A nanobody against a DNA polymerase beta-like region

Our starting design is a nanobody that sits against a DNA polymerase beta-like region from Bacillota, mainly through its CDR3 loop. The structures here are computed, so read every effect on binding as a prediction.

Target sequence: MPQGPNIVTPIVQAFLSALAAQGIQVERAMLFGSWARGEAKEGSDIDLLVVSPDFSGMPAWRRWEVLGKAAAQVMEPVEALAYSPEELDLCLEREGNFVRHVLTREQTIDYVGKSSEEEARAD

Starting nanobody: EVQLQASGGGFVQPGGSLRLSCAASGYTGSIKSMGWFRQAPGKEREFVSAISTKIEGLTYYADSVKGRFTISRDNSKNTVYLQMNSLRAEDTATYYCAPSRRYYLSSRESDYDYWGQGTQVTVSS

The predicted pose of the binder on its target:
């Protein structure tokens, strides 16, 4: 039974709050994959692209550590890709890039790290 | 040198609609995106919306305008529009458009250059 993206909105908001608690201020978060298409099943990964200047210069192992801690806090299968704005810019410049494909060819749902909805859910 | 001309502002009742235009002229080859920002008296300039001039279908909106505002562009690629529906008093501001050389649709002012004149939007009962 496929499920719509509204089911994961509270999870995404909690994930972004967990990142904020670690000092990562997400300026854009974009849901993609089966949840964004309304095709997800129970247990489907929550595919999320997160963009923050706080990732600039951060090595991959540190990003994995930060993302893993946030995912563990929400206890859900969040699969996040973390980019700085500069890195995302390079991805978008290249026509064959996976991230560009996601952002131009797939259904996505935008979230923001400091929306009033996210602040309300942080507690 | 890029020259920008924002237009289409005016007075409107709450719930009304306006369509803003931003026309760029001069050298536009390096422009990758265009953004709309607004500034109310006594407030900092804030992001409203952005659109890619190179990548079809790529847009971005501030939370406060999602579902009410729609950004679009002419096939000529030098004119961007902002359709503003369901206007509220809080939308009262001077609206500015600016180009960016960045592919990423940024909400930060520092990613946009060559700010032109704004157009006034006043929403009052």
């Amino acid at each position: 039974m496929p499920q719509g993206p509204n089911i994961v909105t509270p999870i995404v908001q909690a994930f972004l709050s967990a990142l904020a608690a670690q000092g990562i201020q997400v300026e854009r978060a974009m849901l993609f994959g089966s949840w964004a298409r309304g095709e997800a099943k129970e247990g489907s990964d929550i595919d999320l692209l997160v963009v923050s200047p706080d990732f600039s210069g951060m090595p991959a192992w540190r990003r994995w550590e930060v993302l893993g801690k946030a995912a563990a806090q929400v206890m859900e299968p969040v699969e996040a890709l973390a980019y700085s704005p500069e890195e995302l810019d390079l991805c978008l410049e290249r026509e064959g890039n996976f991230v560009r494909h996601v952002l131009t060819r797939e259904q996505t749902i935008d979230y923001v790290g400091k929306s009033s909805e996210e602040e309300a859910r942080a507690d | 040198e890029v020259q920008l001309q924002a237009s289409g502002g005016g007075f409107v009742q709450p719930g009304g609609s306006l369509r803003l235009s931003c026309a760029a002229s001069g050298y536009t080859g390096s422009i990758k995106s265009m953004g709309w920002f607004r500034q109310a008296p006594g407030k900092e300039r804030e992001f409203v919306s952005a659109i890619s001039t190179k990548i079809e279908g790529l847009t971005y909106y501030a939370d406060s305008v999602k579902g009410r505002f729609t950004i679009s562009r002419d096939n000529s690629k030098n004119t961007v529009y902002l359709q503003m529906n369901s206007l509220r008093a809080e939308d009262t501001a001077t609206y500015y458009c600016a180009p960016s050389r960045r592919y990423y649709l940024s909400s930060r002012e520092s990613d946009y250059d060559y700010w032109g004149q704004g157009t006034q939007v006043t929403v009052s009962s």

Numbering runs sequentially along each chain and follows no antibody scheme. In CDR3, Arg102, Tyr103 and Tyr104 lie along the target's helical stretch from Pro85 to Glu93, while Arg108 pairs with the target's Glu27 on a neighbouring strand. Ile55 in CDR2 rests against target Leu92, Arg100 and Thr104, and framework Tyr60 against target Arg28. Each mutant alters the nanobody and is compared with the current lead, the best design so far.

1. We begin with Ile55 to Gln, Leu58 to Phe and Tyr103 to Phe. Ile55 touches target Leu92, Arg100 and Thr104, Leu58 grazes target Leu92 and Leu103, and Tyr103 lies against target Leu92 and Glu93. The mutant ranks far worse, with no reliable pose. A polar side chain may suit position 55 poorly, but the mutations cannot be separated here.

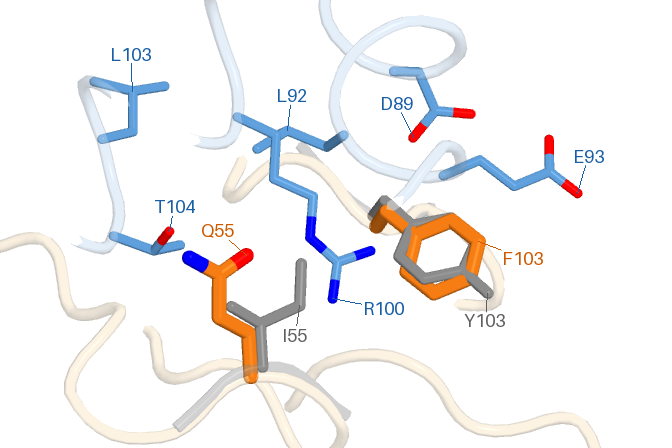
Tyr103 to Phe and Ile55 to Gln, overlaid on the lead's pose near target Asp89, Leu92 and Thr104, with old side chains gray, new ones orange and target residues blue. The close-ups each come from a single predicted structure, whose polar contacts are dashed; the text follows the consensus of the predictions, so the two can differ.

2. Next come Leu58 to Phe, Arg102 to Tyr and Tyr104 to His. Leu58 is peripheral, Arg102 forms a salt bridge with target Glu86, and Tyr104 lies among target Arg28, Val51, Pro85 and Leu88, hydrogen bonding to Glu27. The modelled interface deteriorates sharply, and the nanobody cannot be placed with confidence. The lost charge and the smaller ring are both plausible causes.

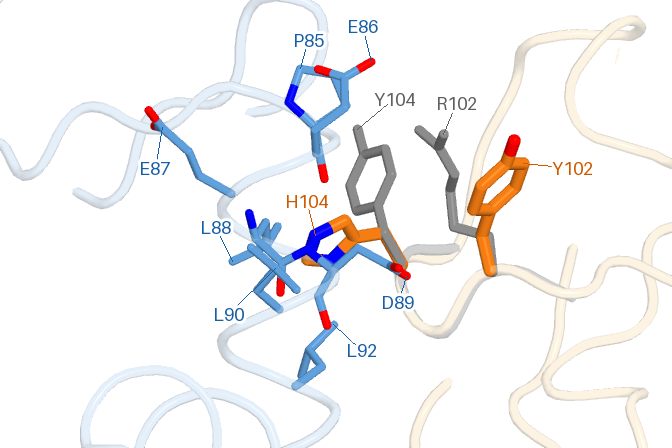
Tyr104 to His and Arg102 to Tyr, overlaid on the lead's pose near target Pro85, Glu86 and Asp89.

3. Now we change only Tyr104 to Asn, replacing the ring that sits between the target's strands and helix. This ranks worse, and its pose is uncertain. A short polar side chain probably cannot cover the nonpolar surface of target Val51, Pro85 and Leu88.

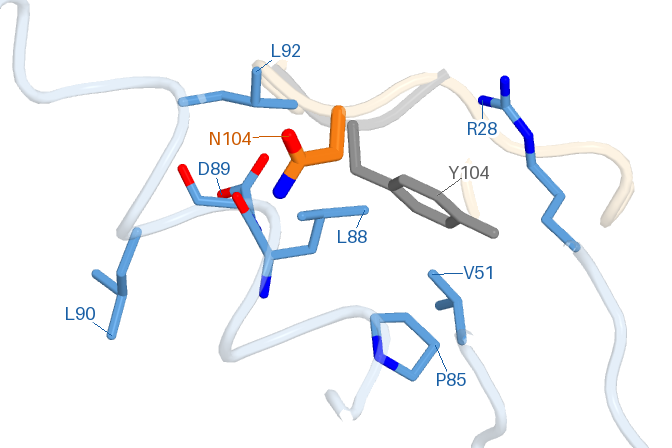
Tyr104 to Asn, overlaid on the lead's pose near target Val51, Pro85 and Leu88.

4. Arg102 to Phe changes the residue that pairs with target Glu86 and touches Asp89. The result ranks far worse, without a dependable pose. Those acidic neighbours likely favor a positive charge, which a phenyl ring cannot supply.

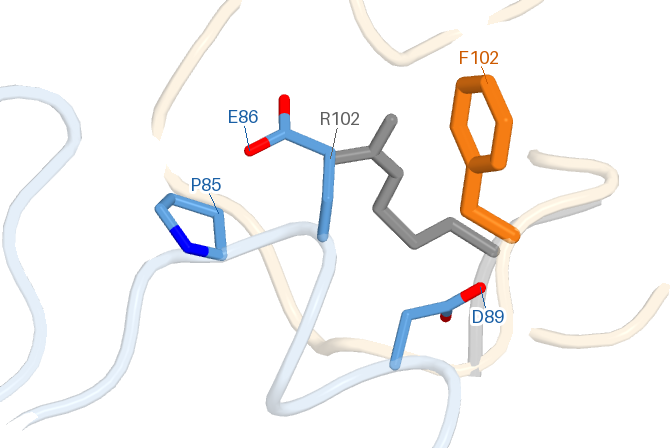
Arg102 to Phe, overlaid on the lead's pose near target Glu86 and Asp89.

5. Tyr103 to Phe removes the hydroxyl from a residue that touches target Leu92 and Glu93 and hydrogen bonds through its backbone to Asp89. The ranking is essentially unchanged, and the lead stays. Phe keeps those contacts, so the hydroxyl appears dispensable. This also points suspicion at the other mutations in the first mutant.

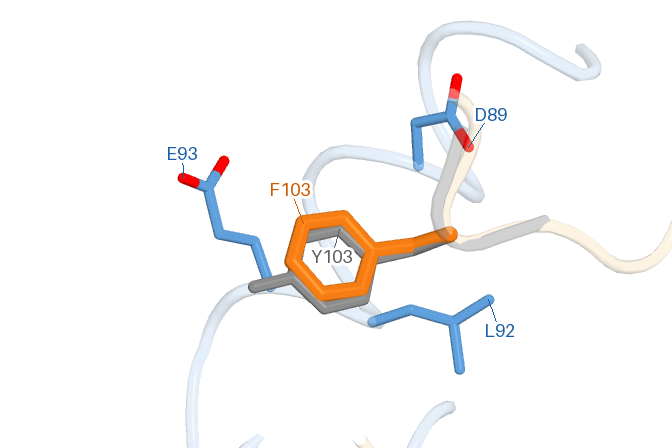
Tyr103 to Phe beside target Asp89, Leu92 and Glu93.

6. With Tyr104 to Trp, we enlarge the ring among target Arg28, Val51, Pro85 and Leu88. The modelled interface improves, and this becomes the current lead. Trp keeps hydrogen bonds to target Glu27 and, through its backbone, Asp89, while also reaching target Met30, Leu92 and Leu103. The broader ring probably fills this largely hydrophobic pocket more fully.

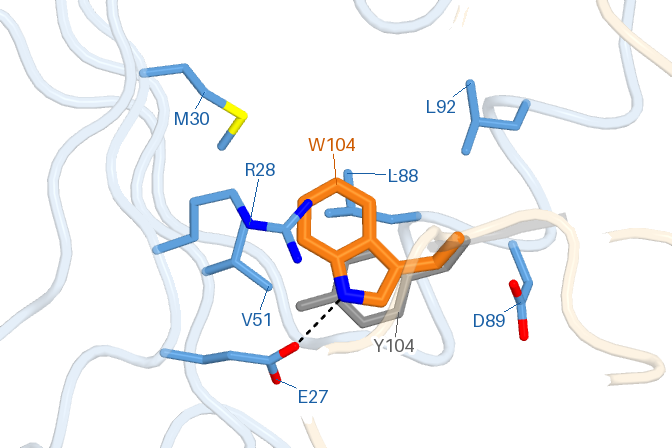
Tyr104 to Trp among target Glu27, Met30, Val51, Leu88 and Leu92.

7. Further along CDR3, we have Leu105 to Thr, Ser106 to Gln and Ser107 to Lys. The backbone of Leu105 hydrogen bonds to target Arg28, and both serines brush Glu27 and Arg28. This mutant ranks far worse, and no convincing pose emerges. The loop's shape may be disturbed, though the contacts identify no culprit.

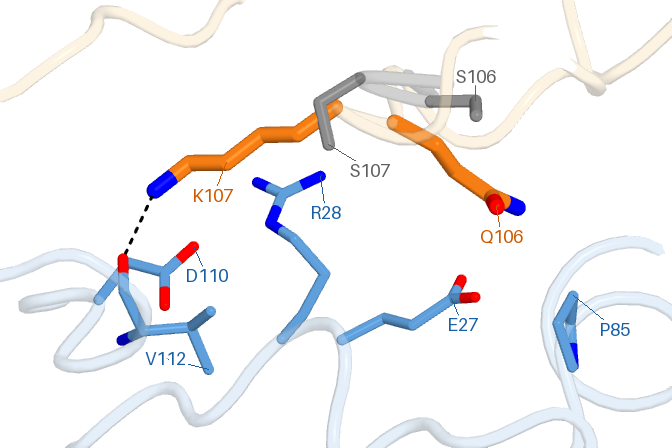
Ser107 to Lys and Ser106 to Gln near target Glu27, Arg28 and Pro85.

8. Over in CDR2, Leu58 to Tyr replaces a residue that now rests against target Leu92 and Leu103. It ranks better and is carried forward. Tyr retains both partners and adds target Thr104, so the gain plausibly comes from covering more of this helical surface.

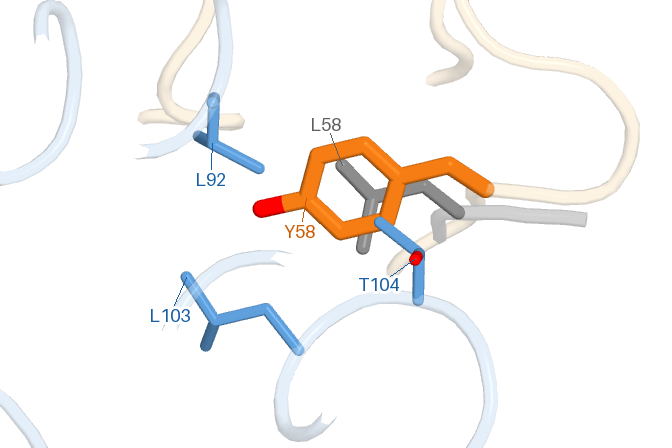
Leu58 to Tyr beside target Leu92, Leu103 and Thr104.

9. Ser107 to Pro alters a residue in only glancing contact with target Glu27 and Arg28. The modelled interface deteriorates. Pro does settle against Glu27, so contacts alone do not explain the loss; its rigid backbone may suit the loop poorly.

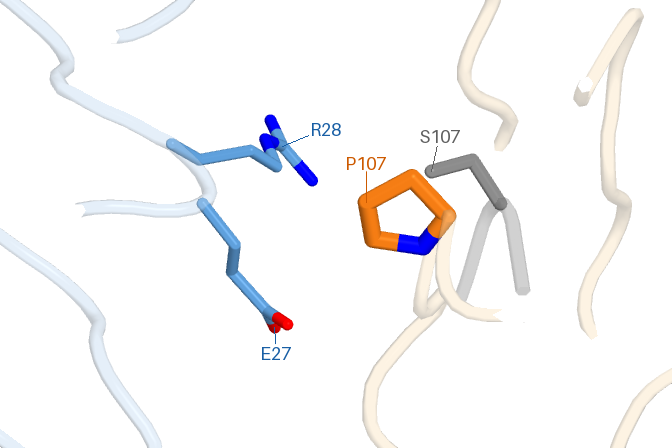
Ser107 to Pro near target Glu27 and Arg28.

10. Here we combine Arg102 to Lys, Tyr103 to Ile and Ser106 to Arg. Arg102 currently bridges to target Glu86 and Asp89, Tyr103 touches Leu92 and Glu93, and Ser106 skims Glu27 and Arg28. The combination ranks better and becomes the current lead. Lys102 only grazes target Asp89, but Arg106 takes up a salt bridge with it and touches Pro85. Ile103 fits against target Asp89 and Leu92, and Lys32 in CDR1 gains a salt bridge to Glu93. Meanwhile Trp104 gains packing with target Glu27 and loses Met30 and Leu103. The rearranged charge pairs may help, but no single mutation can take the credit.

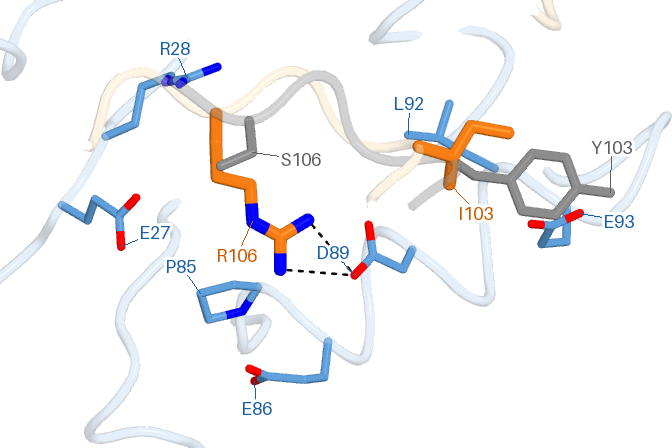
Tyr103 to Ile and Ser106 to Arg near target Pro85, Asp89, Leu92 and Glu93.

11. Lys102 to Asn changes a side chain that hardly meets target Asp89. The mutant ranks far worse and has no trustworthy pose. So light a contact explains little, but together with the Phe result, this suggests that positive charge near the acidic helix matters even without a salt bridge.

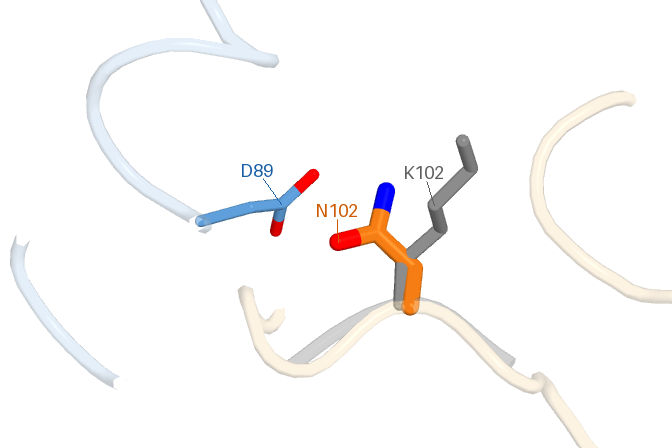
Lys102 to Asn, overlaid on the lead's pose near target Asp89.

12. Arg108 to Asp reverses the charge of a residue salt bridged to target Glu27. The modelled interface deteriorates markedly. Asp finds no stable partner, and the nanobody's Tyr60 loses a hydrogen bond to target Asp110. Trading attraction to Glu27 for repulsion is the likely reason.

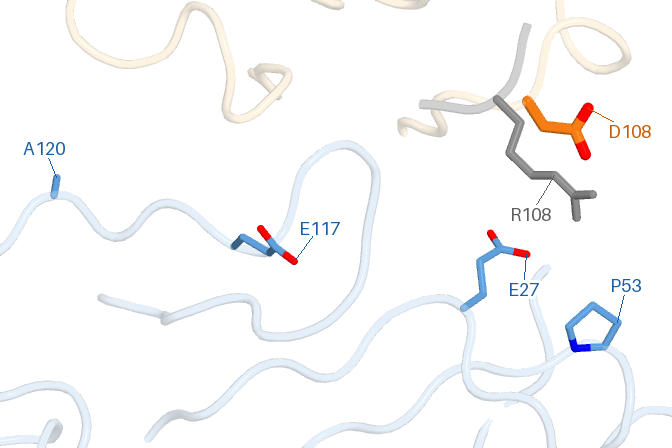
Arg108 to Asp near target Glu27 and Pro53.

13. Consider Ile55 to Val, Tyr58 to Gly and Arg106 to Ser. The two CDR2 residues cover target Leu92 and Thr104, and Arg106 pairs with Asp89. This ranks far worse, leaving the placement unresolved. Every side chain shrinks, so lost packing and a lost salt bridge could both contribute.

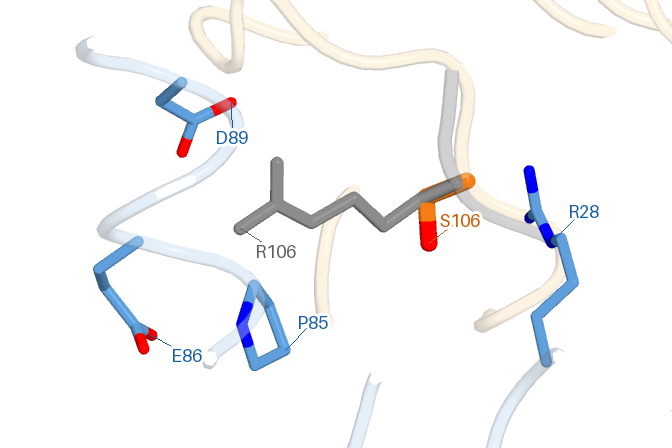
Arg106 to Ser, overlaid on the lead's pose near target Pro85 and Asp89.

14. Ile103 to Phe puts a ring where Ile touches target Asp89 and Leu92. The mutant ranks far worse. Phe keeps the backbone hydrogen bond and reaches target Glu93, but the nanobody's Lys32 loses its salt bridge to that residue. The ring may crowd out this pairing. Phe matched Tyr earlier, when the lead had no such bridge to lose.

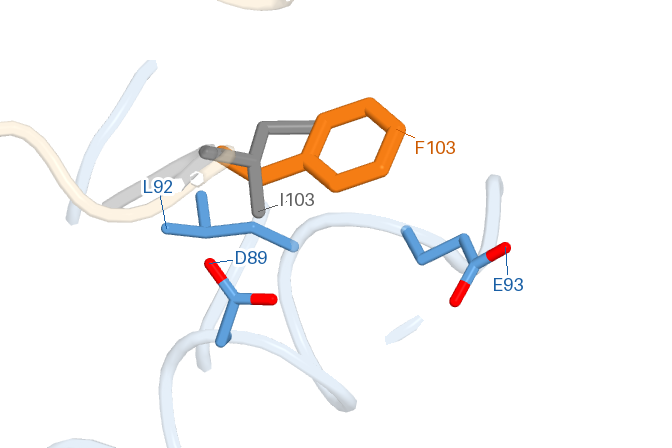
Ile103 to Phe beside target Asp89, Leu92 and Glu93.

15. Trp104 to Phe trims the ring lying among target Glu27, Arg28, Val51, Pro85, Leu88 and Leu92. The two designs rank about level, so Trp stays. Phe keeps most of this packing and adds target Asp89 and Leu103, although it loses Glu27 and the nanobody's Tyr60 loses hydrogen bonds to target Arg28 and Asp110. In this setting, a hydrophobic ring seems sufficient.

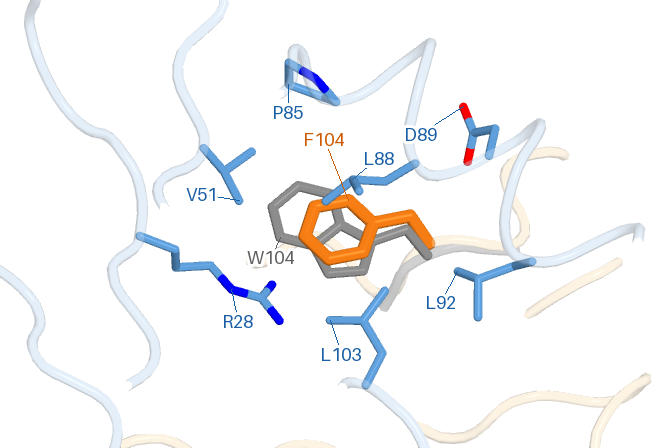
Trp104 to Phe among target Arg28, Val51, Pro85, Leu88 and Leu92.

16. We turn to Arg106 to Met, Arg108 to His and Glu109 to Gln. The arginines pair with target Asp89 and Glu27, respectively, while Glu109 has no consistent contact. The modelled interface deteriorates severely, with no credible pose. Removing both positive charges is a likely cause, though their shares are unknown.

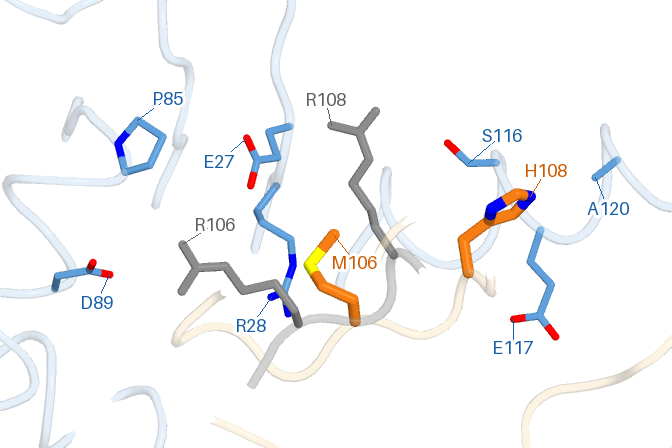
Arg106 to Met and Arg108 to His near target Glu27, Pro85 and Asp89.

17. This mutant carries Lys102 to Arg, Arg108 to Thr and Glu109 to Tyr. Lys102 brushes target Asp89, Arg108 pairs with Glu27, and Glu109 lacks a regular partner. It ranks far worse, and the pose moves. Arg102 bridges to target Glu86 and Asp89, but Arg106 switches from Asp89 to Glu27, which Thr108 scarcely reaches. Tyr109 makes no lasting contact. The new bridges apparently cannot offset the other changes, perhaps including the loss of Arg108.

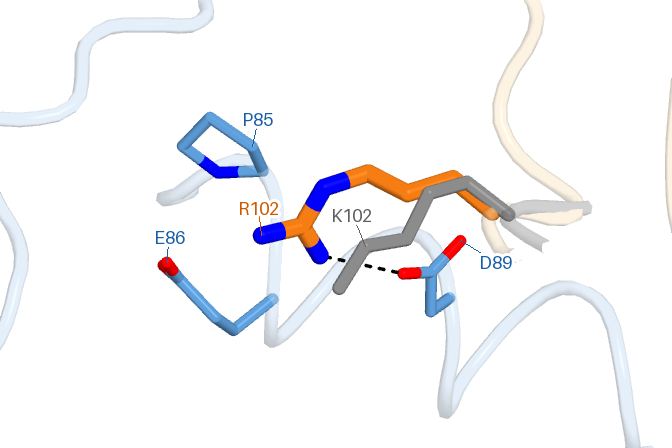
Lys102 to Arg near target Pro85, Glu86 and Asp89.

18. Now take Lys32 to Tyr, Trp104 to Tyr and Arg106 to Tyr. Lys32 pairs with target Glu93, Trp104 occupies the pocket, and Arg106 pairs with Asp89. The mutant ranks far worse, again with a displaced pose. Tyr32 has no stable contact, Tyr106 keeps only target Pro85, and Tyr104 hydrogen bonds to Arg28 but misses Val51. The lost salt bridges probably matter, although nothing isolates them.

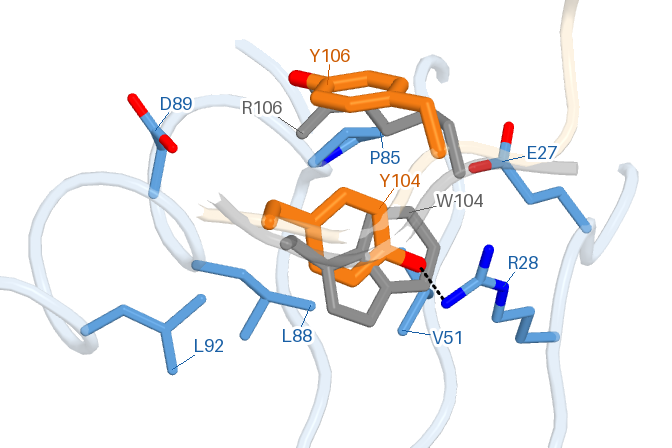
Trp104 to Tyr and Arg106 to Tyr near target Arg28, Val51, Pro85 and Asp89.

The best design overall is mutant 10, which differs from the start by carrying Tyr58, Lys102, Ile103, Trp104 and Arg106. It ranks far better than the starting nanobody, and its interface is predicted with confidence.

Final nanobody: EVQLQASGGGFVQPGGSLRLSCAASGYTGSIKSMGWFRQAPGKEREFVSAISTKIEGYTYYADSVKGRFTISRDNSKNTVYLQMNSLRAEDTATYYCAPSRKIWLRSRESDYDYWGQGTQVTVSS

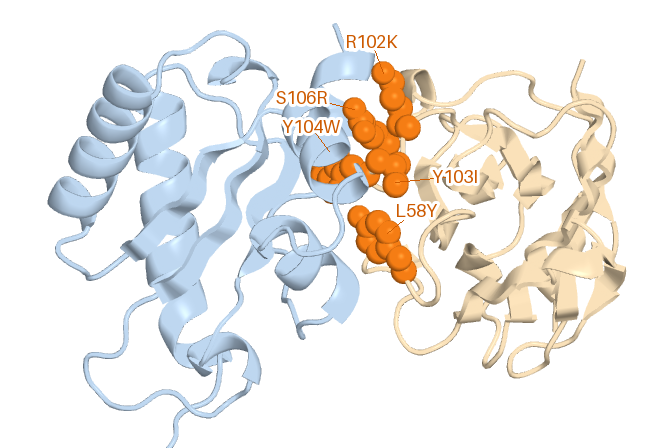
The whole final complex, with the target pale blue, the nanobody pale orange and side chains that differ from the start as orange spheres.

So what does this target want? The predictions favor a hydrophobic aromatic ring at nanobody position 104, Trp or Phe, in the pocket around target Val51, Pro85, Leu88 and Leu92. Backbone hydrogen bonds accompany it, from positions 103 and 104 to target Asp89 and from 105 to Arg28. Alongside, Ile55 and the preferred Tyr58 cover target Leu92 and Thr104, and Tyr60 meets Arg28 and Asp110.

Around that core, the predictions favor positive charges facing the target's acids. The evidence is most direct for position 102 near target Asp89 and Arg108 at Glu27. Arg106 at Asp89 and Lys32 at Glu93 fit the pattern, but are never changed alone. With those in place, compact Ile is preferred to Phe at 103. The things to avoid are a neutral residue at 102, a small polar one at 104, proline at 107 and a negative charge at 108.